# Side-chain swaps in a nanobody against a Mycobacteroides PE domain-containing protein

The target is a PE domain-containing protein from Mycobacteroides, possibly a single domain of it: MSWRNTASAEAQEALDTLLSTSIDLAVQNLQKSDSFIPFAVTVNAGQEHSLLSGAGEDAKQTIATLERELASQKDDLAAYALAYDTYVAALGSDAIEVRLQHREGAAMTVHAPYSKRGSIVEVGDLIAQSTTRTIW

The starting nanobody, numbered sequentially and not by an antibody scheme: QLQLVESGGGLVQAGGSMRLSCAASGSIRYFPMGWHRQAPGKQRELVAAIGSDSTNYDDSVKGRFTISRDNTKNTVYLQMNSLKVEDTAVYYCARWISMSDYEWVYWGQGTQVTVSS

Modelled complex:
């Protein structure tokens, strides 16, 4: 059994696009503010992408609301990314955390460490780990 | 899906220079990129890697090869100077994320570099 890329080519492409889009959106928000409100990016079976913007008063509650919204769409979704601001002690850095899940079974958490000086946001090397799915 | 297309390979005399390019069909902006090579009968080996703020080179090419990237053109380059016959190989471009239990990797199809004495 190959240790590499056990997901289908379609699933890999979907997660790749969701990851890149999520980091770009998070960086755009961080260029304008010291933090960003959690959000999700989805792709449905028709390969249409959508943005679910958070609106809660704190990050934890907003993430929970987004997770409920994602779960309510599980029959229509192929994949999603859930993105939020965090701090990773092992890296000693702020990071954009992106949780990625695909209906086919792939799931991972990616950290994009970043630093910010005014409107300048620099993203370091991505670090990822396999996770388990939550809505399928 | 993401495609990586290498170009710039060919025949060059020892001591010469050559520049390889790798054009990606999608964004490379946040991803580690790199060049690997495989000589006949040998395992594929990392030559050079470039992240957001770091580079890494195999000891055999340090001081001679330079990796660079242009994220706006989704392109990665390998400048190869002072080429040796031992550098003869197929050179592959890659984009990846290393994970604790597997790699998420896209590979190009490769470009042949042949260094003649």

All structures and changes in binding described here come from computation, not experiment.

## 1. S52Y

Binding-wise, the S52Y variant is predicted to be impaired. In CDR2, the binder's Ser52 lies against target Gly124 and hydrogen-bonds to the Val123 backbone, while its own backbone bonds to Asp125. Tyrosine rests on target Glu122 and Val123 without these bonds, and binder Asp53 comes near the like-charged Glu122. The ring seems too bulky for a close approach. The starting design remains the baseline.

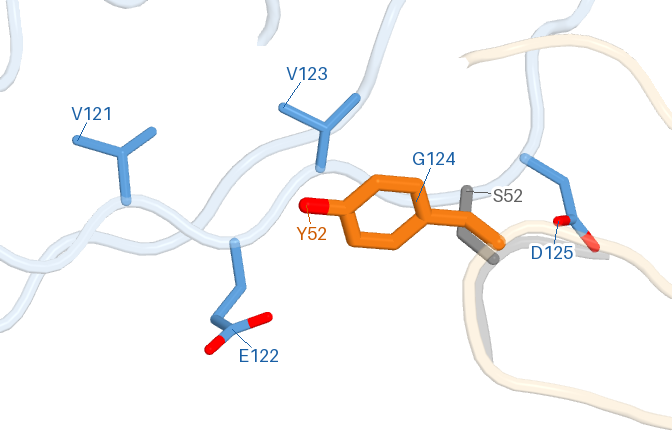
S52Y beside target residues Val121 to Asp125, with the old side chain gray, the new one orange and the target blue. In every panel, a dashed line is a polar contact in that particular model; the text follows the consensus of the predictions, so the two can differ.

## 2. Y30H, I97E, D101N

Under Y30H, I97E and D101N, the interface is expected to become far weaker. The binder's Tyr30, in CDR1, normally covers target Ile23, Val123 and Leu126 and hydrogen-bonds to Asp24, whereas Ile97 and Asp101 in CDR3 only graze the target. No reliable pose emerges. Shrinking the ring and placing a charge near target Leu19 and Leu126 are both plausible costs.

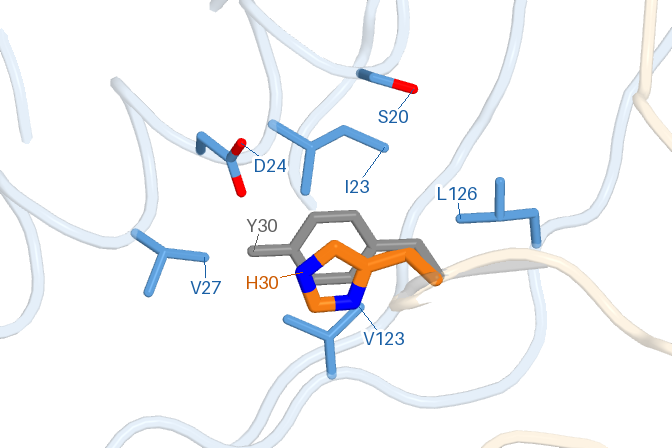
Y30H, laid onto the baseline pose, near target Ile23, Asp24, Val123 and Leu126.

## 3. F31N

The binder is changed by F31N, and what follows for predicted binding is no net effect. Phe31 in CDR1 lies on target Leu19 and Leu126, while asparagine finds no lasting partner. New contacts elsewhere, including a hydrogen bond from binder Tyr106 to target Asp16, may offset the lost hydrophobic surface. The swap is not kept.

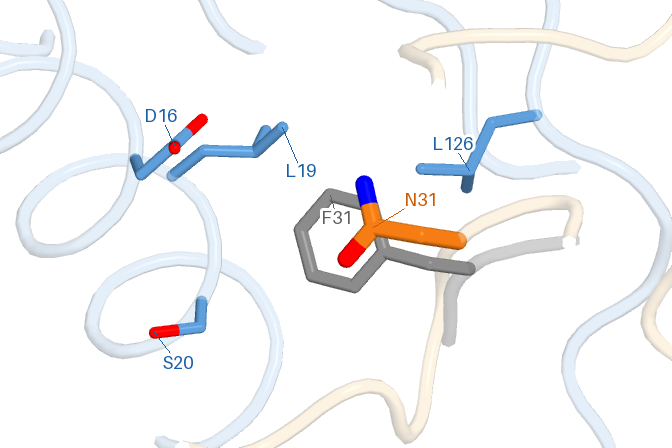
F31N with target Asp16, Leu19, Ser20 and Leu126.

## 4. Y30M, S52L, Y106R

The Y30M, S52L, Y106R variant is predicted to bind far less well, and it cannot be placed with confidence. Methionine lacks the hydroxyl that binder Tyr30 offers target Asp24, and leucine cannot reproduce the bond from Ser52 to target Val123. Tyr106, in CDR3, has little contact to lose. The individual costs cannot be separated.

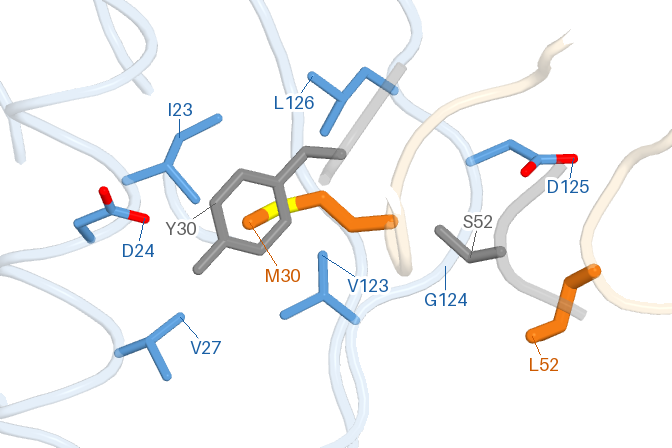
Y30M and S52L with target Ile23, Asp24 and Val123 to Leu126.

## 5. G51S, S52A, S54G, V105T

Under G51S, S52A, S54G and V105T, the modelled interface becomes neither stronger nor weaker. Binder Ala52 gives up the bond to target Val123 but stays against Gly124 and keeps its backbone bond to Asp125, suggesting that a small side chain is enough to fit. Binder Gly54 loses serine's bond to Asp125, position 51 remains marginal, and the Thr105 backbone bonds to target Arg4. The baseline stands.

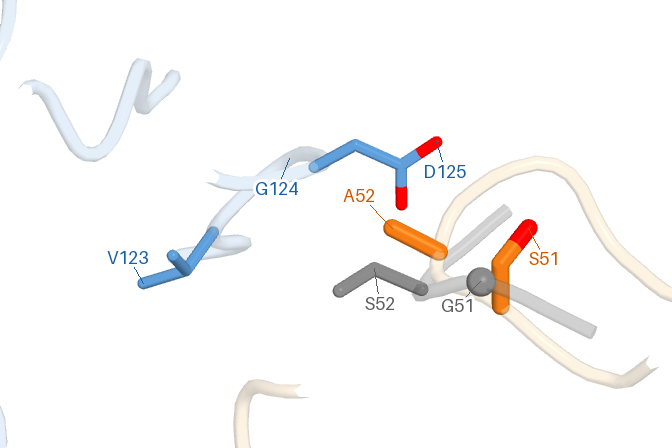
S52A and G51S beside target Val123, Gly124 and Asp125.

## 6. S54G, S100D, W104P, V105I

The binder takes on S54G, S100D, W104P and V105I, with no net effect on computed binding. Trp104 in CDR3 spans target Gln12, Leu15, Asp16 and Met108, and proline holds none of them. Binder Gly54 releases target Asp125, Asp100 stays peripheral, and Ile105 settles against target Arg4. Small gains in CDR1 and CDR2 do not fully explain why losing the tryptophan is tolerated. None of the swaps is retained.

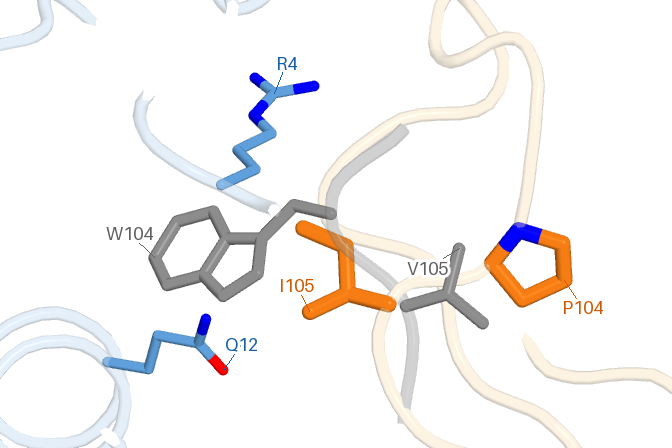
W104P and V105I near target Arg4 and Gln12, with the old binder laid onto the new pose.

## 7. S54R

Binding-wise, the S54R variant is predicted to be unchanged. The binder's Ser54 hydrogen-bonds to target Asp125, and arginine, despite its complementary charge, only brushes that residue. Binder Ile97, Tyr102 and Tyr106 gain some packing, but the baseline stays.

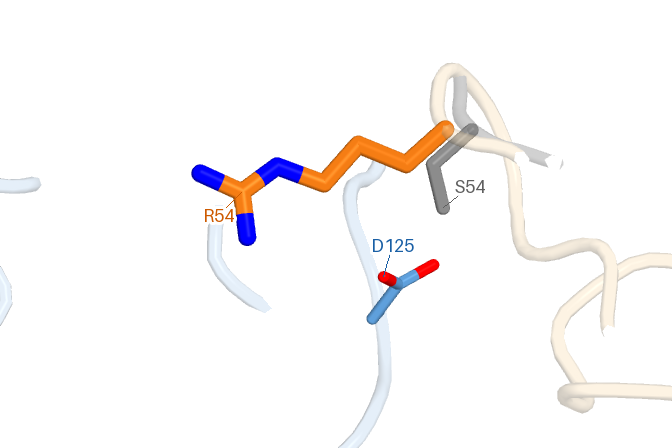
S54R beside target Asp125.

## 8. S54D, I97V, S98G

Under S54D, I97V and S98G, the interface is expected to weaken. Binder Asp54 replaces a hydrogen bond to target Asp125 with a neighboring negative charge. Binder Val97 meets target Leu126 and Ala128, and position 98 remains marginal. Because variants with glycine or arginine at 54 hold their ground, repulsion is a likelier cause than the missing bond.

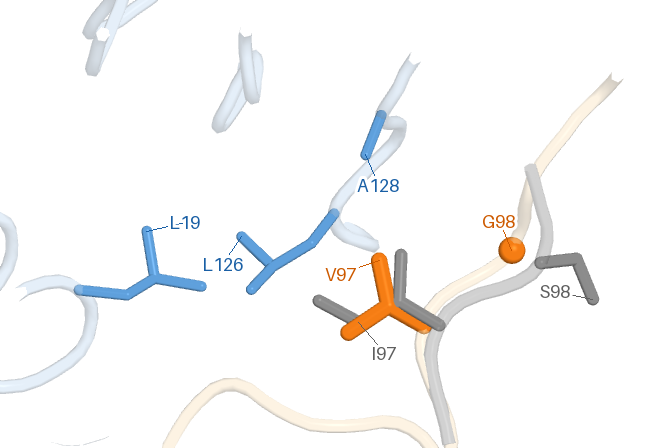
I97V and S98G with target Leu19, Leu126 and Ala128.

## 9. S52A, M99G, E103D

The binder is changed by S52A, M99G and E103D, and the predicted result is enhanced binding. Glycine surrenders the contacts of binder Met99 with target Met108, Ala128 and Gln129, but binder Ile97 now lies against target Ile127 and Ala128. Removing the long side chain may let CDR3 settle along this strand. Binder Asp103 reaches target Trp3, and Ala52 keeps its backbone bond to target Asp125. No swap can be credited alone, and all three enter the baseline.

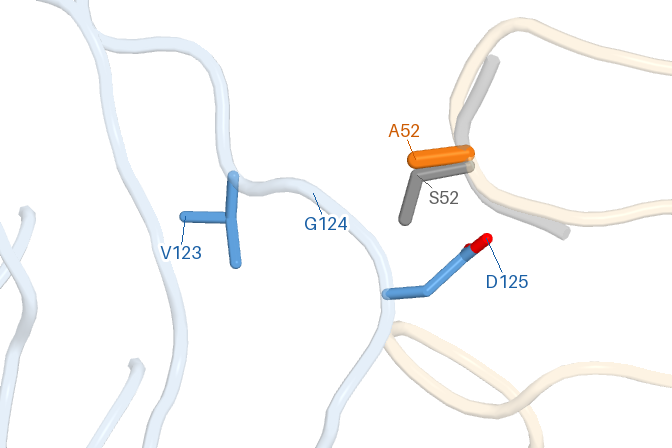
S52A against target Val123, Gly124 and Asp125.

## 10. Y102F

In predicted binding, the Y102F variant is improved. In the baseline, Tyr102 of CDR3 rests only on target Trp3. Phenylalanine adds target Met108, Ala128, Gln129 and Ser130, and binder Trp104 also reaches Trp3. Without a hydroxyl that needs water or a bonding partner, the ring can probably bury itself more fully. Phe102 joins the baseline.

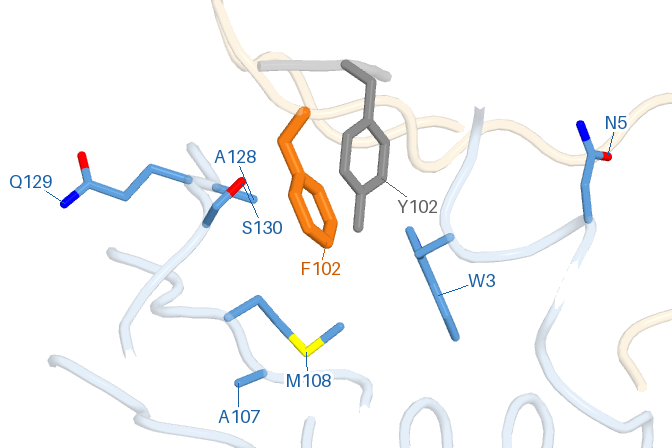
Y102F among target Trp3, Met108 and Ala128 to Ser130.

## 11. V105T

Under V105T, the computed interface is neither stronger nor weaker. Binder residue 105 bonds to target Arg4 through its backbone, which valine and the similarly shaped threonine supply equally well. Small losses at binder Phe102 and Trp104 make no evident difference, and valine stays.

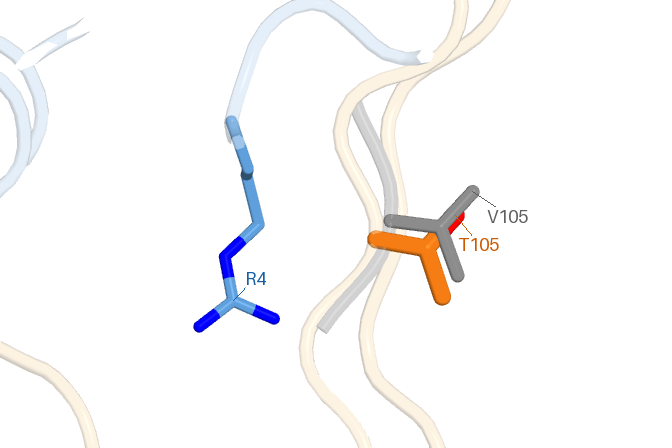
V105T beside target Arg4.

## 12. P32D, A52S, S98L, D101L

The binder receives P32D, A52S, S98L and D101L, and a large impairment of binding is predicted. Pro32 in CDR1 sits against target Asp125. Aspartate puts a like charge there, and binder Asp53 also draws near, so repulsion is the likely penalty. Binder positions 52 and 98 keep their backbone bonds and 101 remains peripheral, but Phe31 and Ile97 lose contact with target Leu126 and Ala128, respectively.

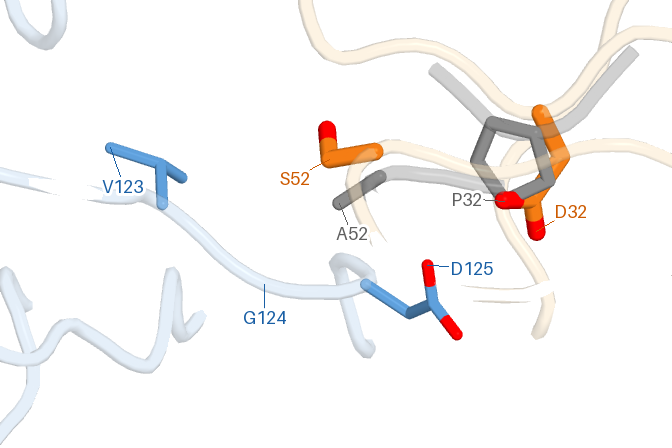
A52S and P32D near target Val123, Gly124 and Asp125.

## 13. F31T, A52Y, D101G, F102Q

Binding-wise, the F31T, A52Y, D101G, F102Q variant is predicted to be severely impaired. With no trustworthy pose, the reasons must be inferred. Polar side chains replace binder Phe31 and Phe102, which both cover hydrophobic target surface, and position 52 receives the tyrosine that is unfavorable alone. Binder Asp101 has little contact to give up.

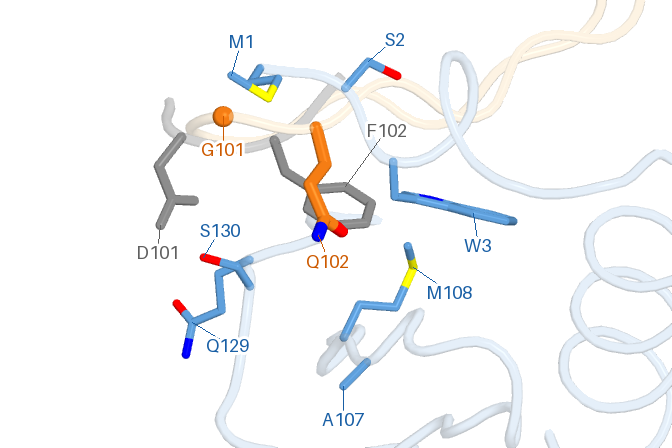
F102Q and D101G with target Trp3, Met108, Gln129 and Ser130.

## 14. Y30F, G51P, R95P, Y106N

Under Y30F, G51P, R95P and Y106N, the interface is expected to become much weaker, and its geometry is uncertain. The swaps remove the binder's Tyr30 hydroxyl, which bonds to target Asp24, and the Arg95 salt bridge from CDR3 to target Asp16. The Tyr106 ring, lying on target Arg4 and Asp16, goes too. The prolines may also distort the binder's backbone.

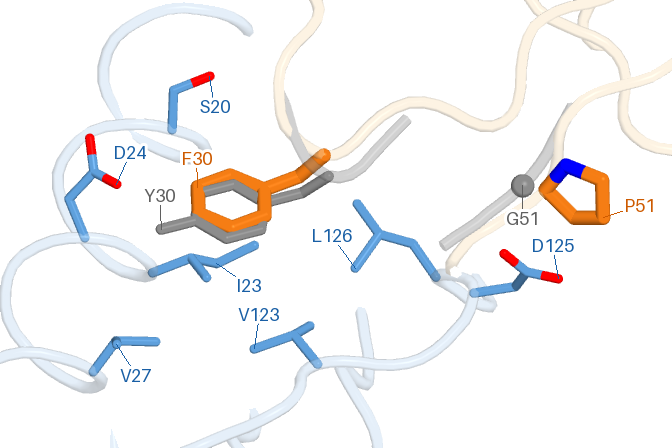
Y30F and G51P, laid onto the baseline pose, near target Ile23, Asp24, Val123 and Asp125.

## 15. A52S, D103E, V105I, Y106D

The binder is changed by A52S, D103E, V105I and Y106D. What follows is a large predicted enhancement. Binder Asp106 forms a salt bridge with target Arg4, replacing tyrosine's hydrogen bond to Asp16. The longer Glu103 bonds to the backbone of target Met1 and Ser2 and pairs its own backbone with Trp3. The backbone bond of binder residue 105 shifts from target Arg4 to Ser2, and Ser52 regains its bond to target Val123.

Together, the swaps appear to secure the target's N-terminus, although binder Arg95 now lies near the like-charged Arg4. All four enter the baseline, restoring the starting residues at 52 and 103.

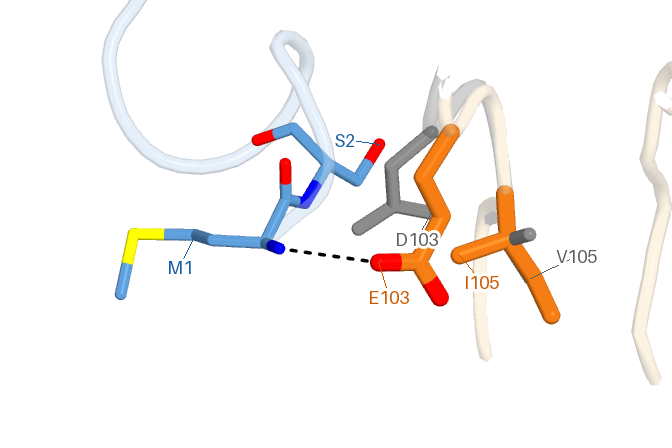
D103E and V105I with target Met1 and Ser2.

## 16. I97L, E103D, I105H, D106T

The I97L, E103D, I105H, D106T variant shows greatly impaired binding in the model. Binder Thr106 loses the salt bridge to target Arg4, the shorter Asp103 lets go of the target's first residues, and the His105 backbone bonds to Arg4 in place of Ser2. Binder Leu97 reaches target Met108 and Val110, but this hydrophobic gain apparently cannot repay the polar losses.

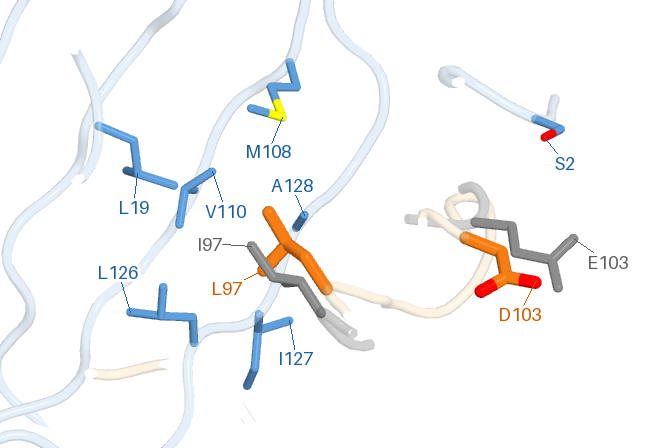
I97L and E103D with target Ser2, Met108, Val110, Leu126 and Ala128.

## 17. S27A, R95G, F102Y, D106S

Under S27A, R95G, F102Y and D106S, the predicted interface becomes far weaker. The binder loses the salt bridges from Arg95 to target Asp16 and from Asp106 to target Arg4. Its Tyr102 keeps most of phenylalanine's contacts and bonds to target Trp3, while position 27 in CDR1 stays marginal. The lost charge pairs are therefore the likeliest cause, despite a new one between binder Arg29 and target Asp24.

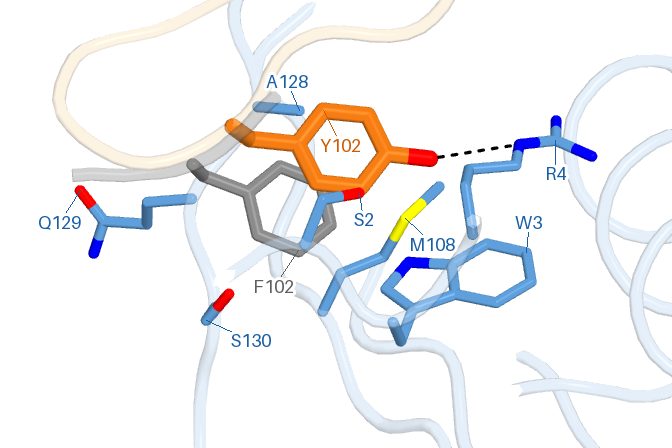
F102Y among target Ser2, Trp3, Met108, Ala128 and Gln129.

## 18. S52K, S54G, G99M, D106Y

The binder acquires S52K, S54G, G99M and D106Y, and predicted binding falls sharply, with no dependable pose. Lysine probably crowds the site of binder Ser52 against target Gly124, and tyrosine at 106 cannot form a salt bridge with target Arg4. Binder positions 54 and 99 hardly touch the target in the baseline, though methionine returns bulk beside target Ala128.

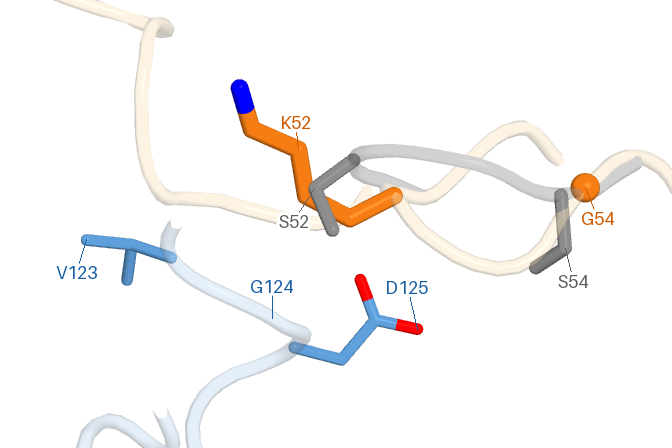
S52K and S54G beside target Val123, Gly124 and Asp125.

## What the target asks of a binder

The best design is variant 15, which is predicted to bind far better than the start and has a confidently modelled interface. Its net swaps are M99G, Y102F, V105I and Y106D.

Its sequence: QLQLVESGGGLVQAGGSMRLSCAASGSIRYFPMGWHRQAPGKQRELVAAIGSDSTNYDDSVKGRFTISRDNTKNTVYLQMNSLKVEDTAVYYCARWISGSDFEWIDWGQGTQVTVSS

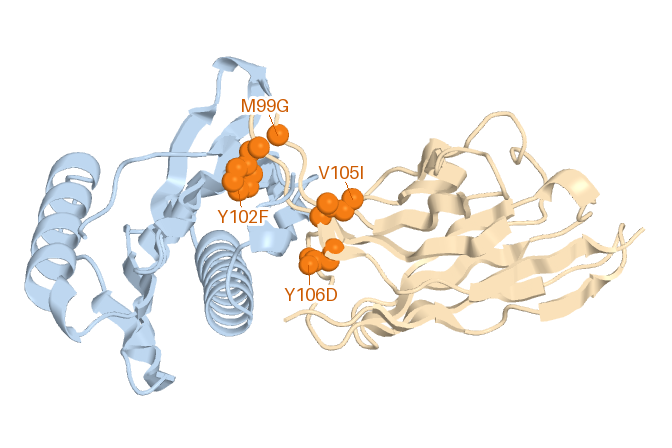
The final complex, with the target pale blue, the binder pale orange and side chains that differ from the start as orange spheres.

The predictions favor a CDR3 that holds both the target's N-terminus and its strand around Ala128. On the polar side, binder Arg95 pairs with target Asp16, Asp106 pairs with target Arg4, and Glu103 reaches the backbone of target Met1 and Ser2. The evidence for these comes from combined swaps, and the advantage of glutamate appears only alongside Ile105 and Asp106. On the hydrophobic side, binder Ile97 lies along target Leu126 to Ala128, with Ser98 bonding backbone to backbone and Gly99 perhaps making room. Binder Phe102, against target Trp3 and Met108, is the only gain isolated by a single swap.

Elsewhere, the favored designs keep Tyr30 at target Ile23 and Asp24, Pro32 against target Asp125, and a small serine or alanine at 52. Binder positions 31, 54, 104 and 105 each tolerate some change, so a visible contact is not always a necessary one. The predictions argue against bulk at 52, acidic side chains at 32 or 54 beside target Asp125, and combinations that remove the salt bridges at 95 or 106.